# Reading the interface of a minibinder for polypyrimidine tract binding protein 3

The target comes from polypyrimidine tract binding protein 3, an RNA-binding protein: MSSAHLSTVDGPERLCVSGCAQHIPSQVLHLRQLPVDVSEQELLALALPFGRVTKLITVRTKHQAFLEMASEEAAVTMVNFYASAPPTVRNQPVFIQYSTHRELKTDNMNNQDI

The starting design is a 64-residue minibinder: SSSSSSAEFEARVLKPARKNFKDYIKDMSNKEADSFLELVENSGAHPKFAEVLREAVEEKKAAQ

The site is a largely hydrophobic patch on the target's helices, including L44, A45, L46, L48, P49, F50, F81 and Y82, with polar Q41 and E42 and a loop carrying T88 and V89. All structures and binding effects here are computed, not measured. Each trial mutates the baseline, the best binder up to that point.

## Trial 1: A45I

The binder's A45 sits in a loop, grazing target L46, Y82 and T88. The predicted affinity with A45I is essentially unaltered, so the baseline stays. Isoleucine only brushes target A45 and T88, suggesting that its extra bulk finds little to fill.

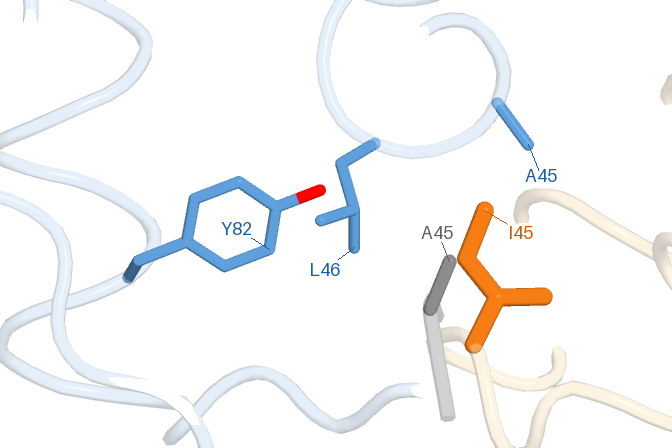
A45I near target A45, L46 and Y82, with the old side chain gray, the new one orange and target residues blue. Dashes in these pictures mark polar contacts in a single prediction; a bond that most other predictions lack is treated as absent in the text.

## Trial 2: S5I

S5, in the binder's N-terminal loop, has no lasting contact with the target. S5I tightens the predicted grip and joins the baseline. Isoleucine makes no lasting contact either, but binder V13 now meets target F81, and binder N20 hydrogen-bonds to the backbone of target P49. The benefit may be indirect, through how helix 1 settles.

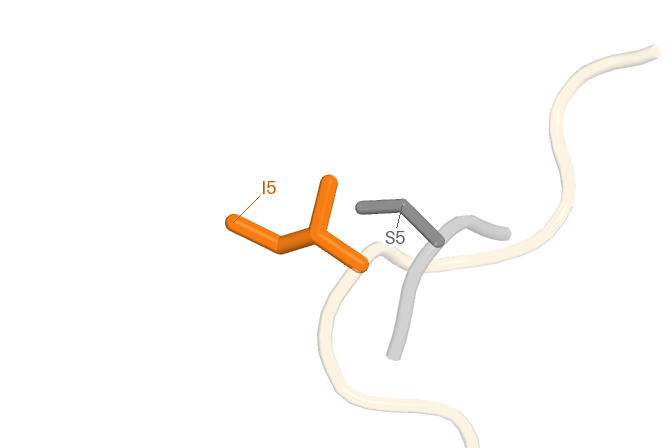
S5I, with the old binder laid onto the new pose and no target residue near enough to draw.

## Trial 3: V40K

V40, on binder helix 2, rests against target A45. Set against the baseline, V40K is predicted to be a much weaker binder. Lysine hydrogen-bonds to that alanine's backbone, which probably cannot repay the cost of putting a long, charged side chain in a hydrophobic spot.

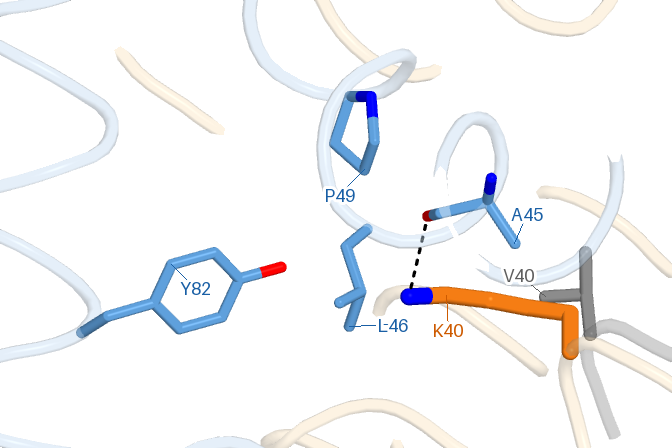
V40K beside target A45, L46, P49 and Y82.

## Trial 4: F49I

On binder helix 3, F49 nestles against target P49, F50 and F81. With F49I included, the binder is expected to underperform the baseline. Isoleucine keeps target P49 and F81 but loses F50. A broad aromatic ring seems to span this cluster better than a short, branched side chain.

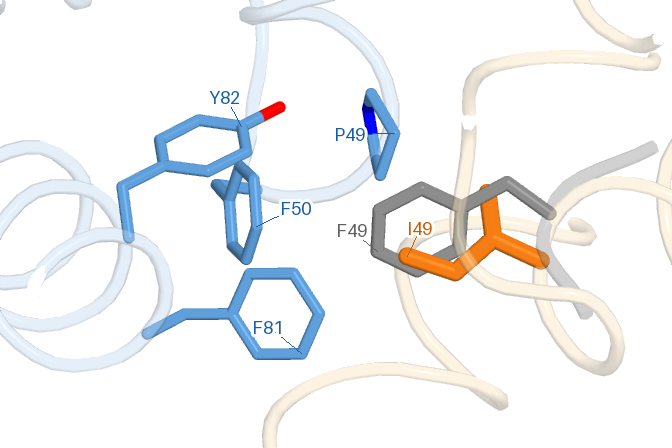
F49I among target P49, F50, F81 and Y82.

## Trial 5: A45K

In the current baseline, binder A45 leans on target Y82. A45K performs far worse in the prediction. Lysine finds no stable partner, and binder A17 and N20 lose their hydrogen bonds to the backbone of target P49. Since isoleucine was tolerated here, charge is a likelier problem than size alone.

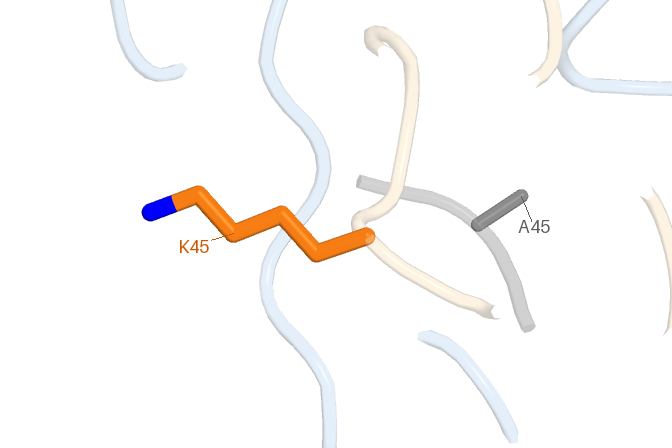
A45K, with the old binder overlaid on the new pose and no target residue close enough to show.

## Trial 6: Y24M

Y24, on binder helix 1, hydrogen-bonds to target Q41 and covers L44 and L48. Per the model, Y24M sharply lowers affinity. Methionine holds only target L48, and binder N20 loses its bond to that residue's backbone. A flexible chain apparently cannot replace tyrosine's flat ring and hydroxyl.

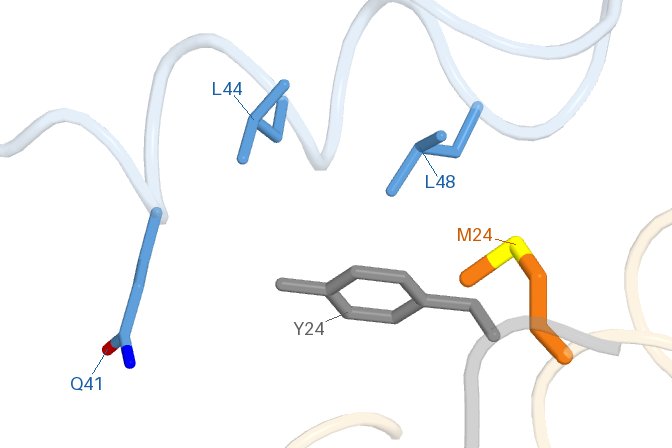
Y24M facing target Q41, L44 and L48.

## Trial 7: A17Y

A17, on binder helix 1, lies against target P49 and shares a backbone hydrogen bond with it. The predicted affinity with A17Y is badly compromised. Tyrosine touches target P49 and F50, but the backbone bond disappears. The large ring probably prevents the close approach that alanine allows.

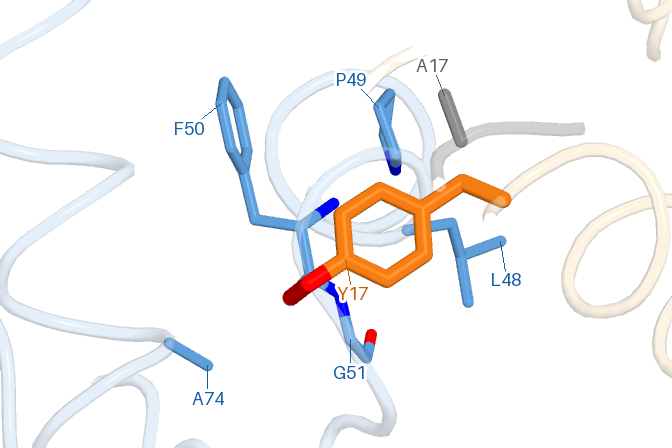
A17Y near target L48, P49, F50, G51 and A74.

## Trial 8: F21W

F21, also on binder helix 1, covers target L48 and P49. F21W leaves the modelled grip about as it was, and the baseline stands. Tryptophan adds target A45, while binder V40 loses that same residue and binder F36 loses target L48. The larger ring seems to take over its neighbours' work for no net gain.

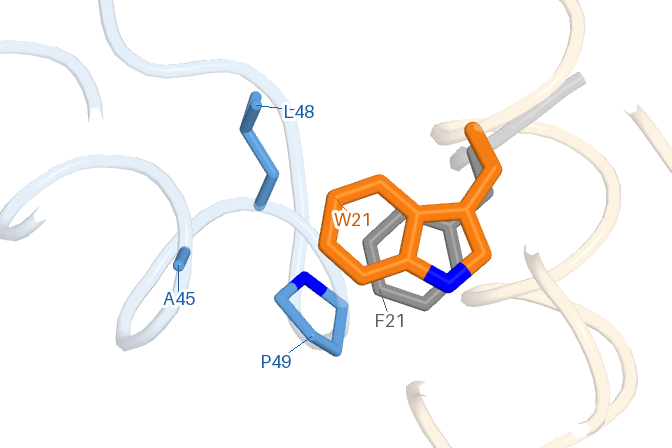
F21W against target A45, L48 and P49.

## Trial 9: Y24T

This trial returns to binder Y24, the partner of target Q41, L44 and L48. Y24T is predicted to bind much more weakly than the baseline. Threonine only skims target L48. It keeps a hydroxyl, but is presumably too short to reach target Q41 or cover the leucines.

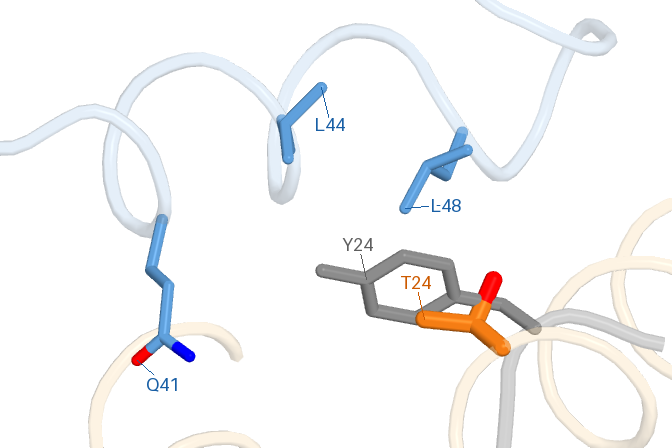
Y24T opposite target Q41, L44 and L48.

## Trial 10: Y24W

Binder Y24 now gives up its place against target Q41, L44 and L48 to tryptophan. A binder carrying Y24W is expected to trail the baseline. Both leucine contacts survive, but the hydrogen bond to target Q41 does not. The drop is smaller than with methionine or threonine, suggesting that an aromatic ring does much of the job and tyrosine's hydroxyl adds to it.

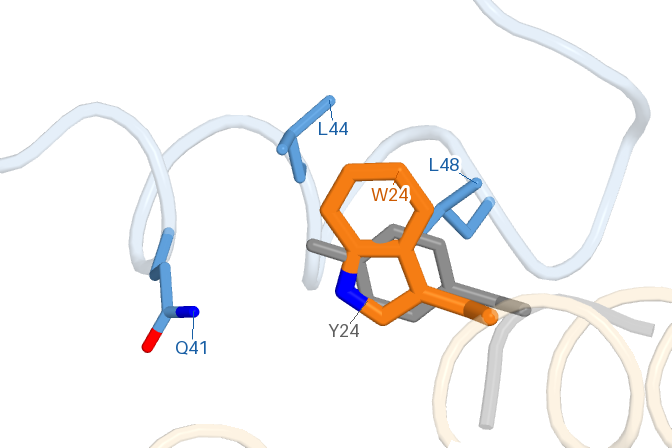
Y24W alongside target Q41, L44 and L48.

## Trial 11: L39G

L39, on binder helix 2, lies along target Q41 and E42. In the computed complex, L39G fares far worse than the baseline. Glycine touches neither, and binder G44 loses its backbone bond to target T88. Leucine likely supplies useful packing against these polar side chains, and glycine may also destabilize the helix.

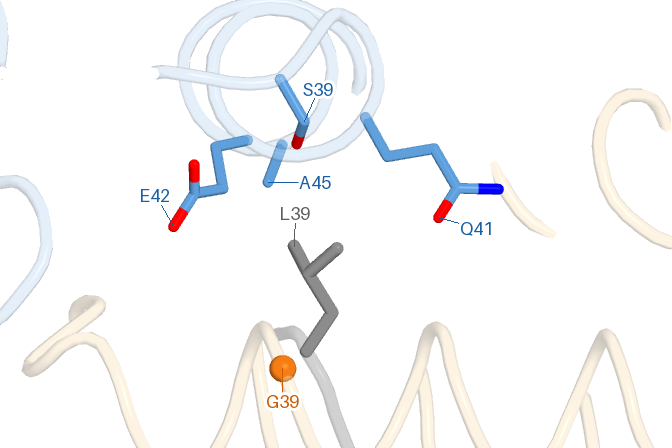
L39G near target S39, Q41, E42 and A45.

## Trial 12: V40I

Binder V40, resting on target A45, is enlarged by a single carbon. According to the model, V40I greatly reduces affinity. Isoleucine still touches target A45, but the backbone bond between binder G44 and target T88 is lost. With lysine also unfavourable, the space here may be too tight for anything larger than valine.

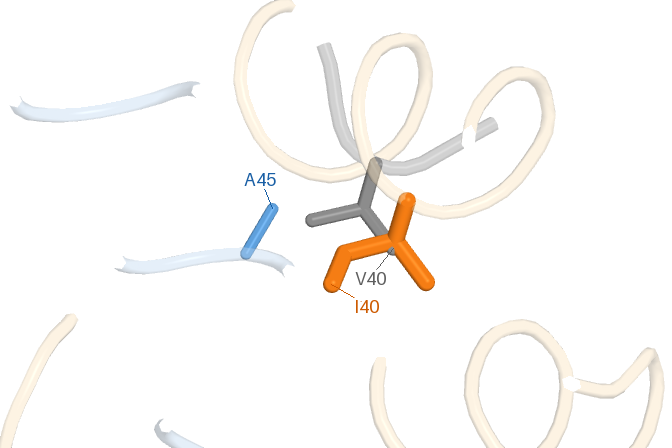
V40I next to target A45.

## Trial 13: R12N

R12, on binder helix 1, has no persistent partner on the target. The predicted affinity with R12N is about the same, so the mutation is not kept. Asparagine finds no partner either, as fits a position outside the interface.

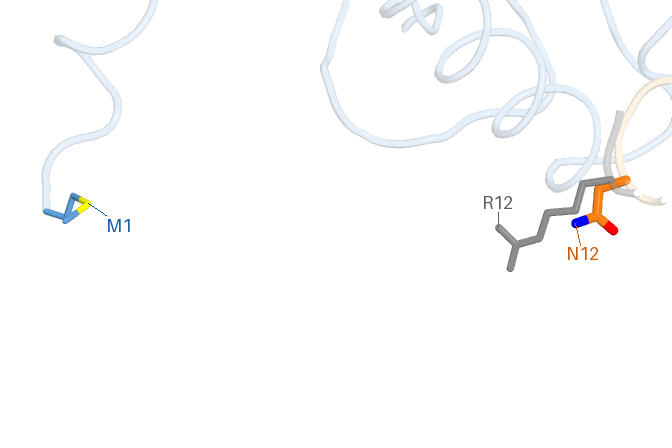
R12N with target M1.

## Trial 14: S43L

S43, in the loop after binder helix 2, lightly touches target A45 and L46. S43L strengthens the predicted hold on the target and is carried forward. Leucine settles against target E42, A45, L46 and V89, while binder F36 gains contact with target A45 and binder V40 loses it. The leucine appears to fill a mostly hydrophobic hollow that serine left open.

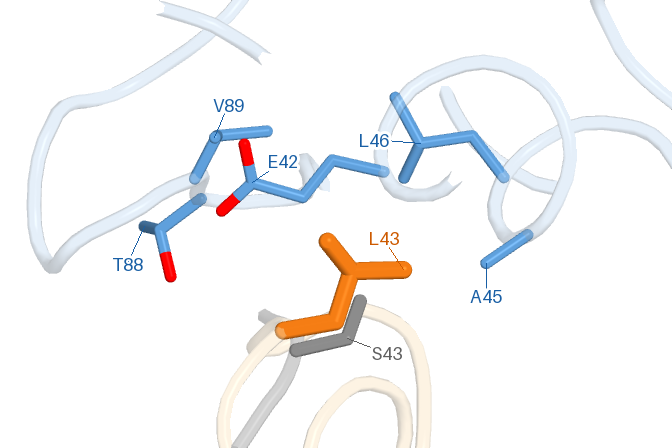
S43L among target E42, A45, L46, T88 and V89.

## Trial 15: L43K

The binder's new L43 sits against target E42, A45, L46 and V89. Compared with this baseline, L43K is a far weaker binder in the prediction. Lysine forms a salt bridge with target E42, but abandons the hydrophobic contacts and lands near the positive charge of target R90. Binder G44 also loses its bond to target T88. The salt bridge seems poor compensation for the lost packing and likely repulsion.

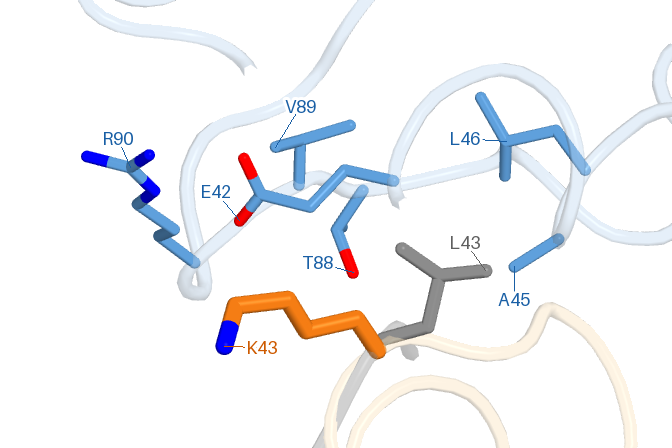
L43K near target E42, A45, L46, T88, V89 and R90.

## Trial 16: P16M

P16, within binder helix 1, makes only glancing contact with target P49. With P16M, the binder is expected to outbind the baseline, and the mutation is kept. Methionine reaches target F50 and T77. Binder F9 also gains target T77 and N80, and binder V13 gains target F50. Removing proline may regularize the helix while methionine adds hydrophobic surface, though this trial cannot separate those effects.

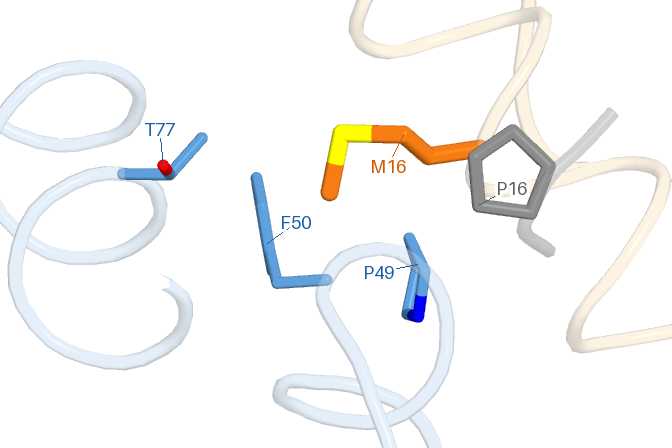
P16M beside target P49, F50 and T77.

## What this target wants

The best design combines S5I, S43L and P16M: SSSSISAEFEARVLKMARKNFKDYIKDMSNKEADSFLELVENLGAHPKFAEVLREAVEEKKAAQ

It is predicted to bind far better than the start, with a confidently modelled interface in which binder I5 now touches target F81.

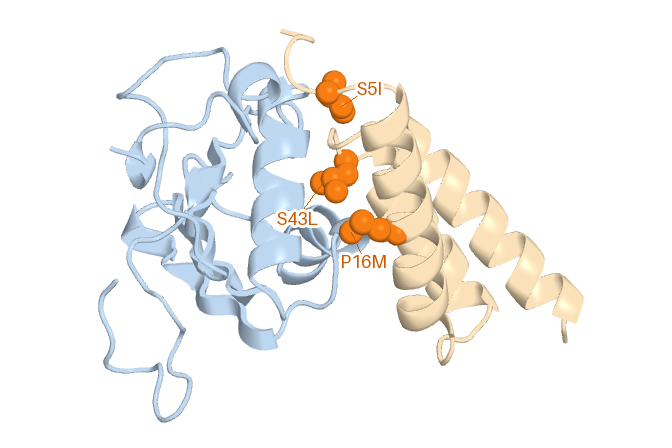
The final complex, with the target pale blue, the binder pale orange and the side chains that differ from the start as orange spheres.

The predictions favor hydrophobic coverage of the target's L48, P49, F50 and F81. On the binder, that means phenylalanine at 49, an aromatic ring at 21, and methionine over proline at 16, with F9, V13 and I5 extending the contact. Tyrosine is the best residue tried at binder position 24, although it retains only target L48 in the final model. Leucines suit binder positions 39, along target Q41 and E42, and 43, against target A45 and L46.

The predictions also favor keeping binder A17 and V40 small, and preserving the hydrogen bonds from binder A17, N20 and G44 to the target backbone at L48, P49 and T88. They argue against trimming binder positions 24, 39 or 49, and against lysine at 40, 43 or 45, even where it gains a hydrogen bond or a salt bridge.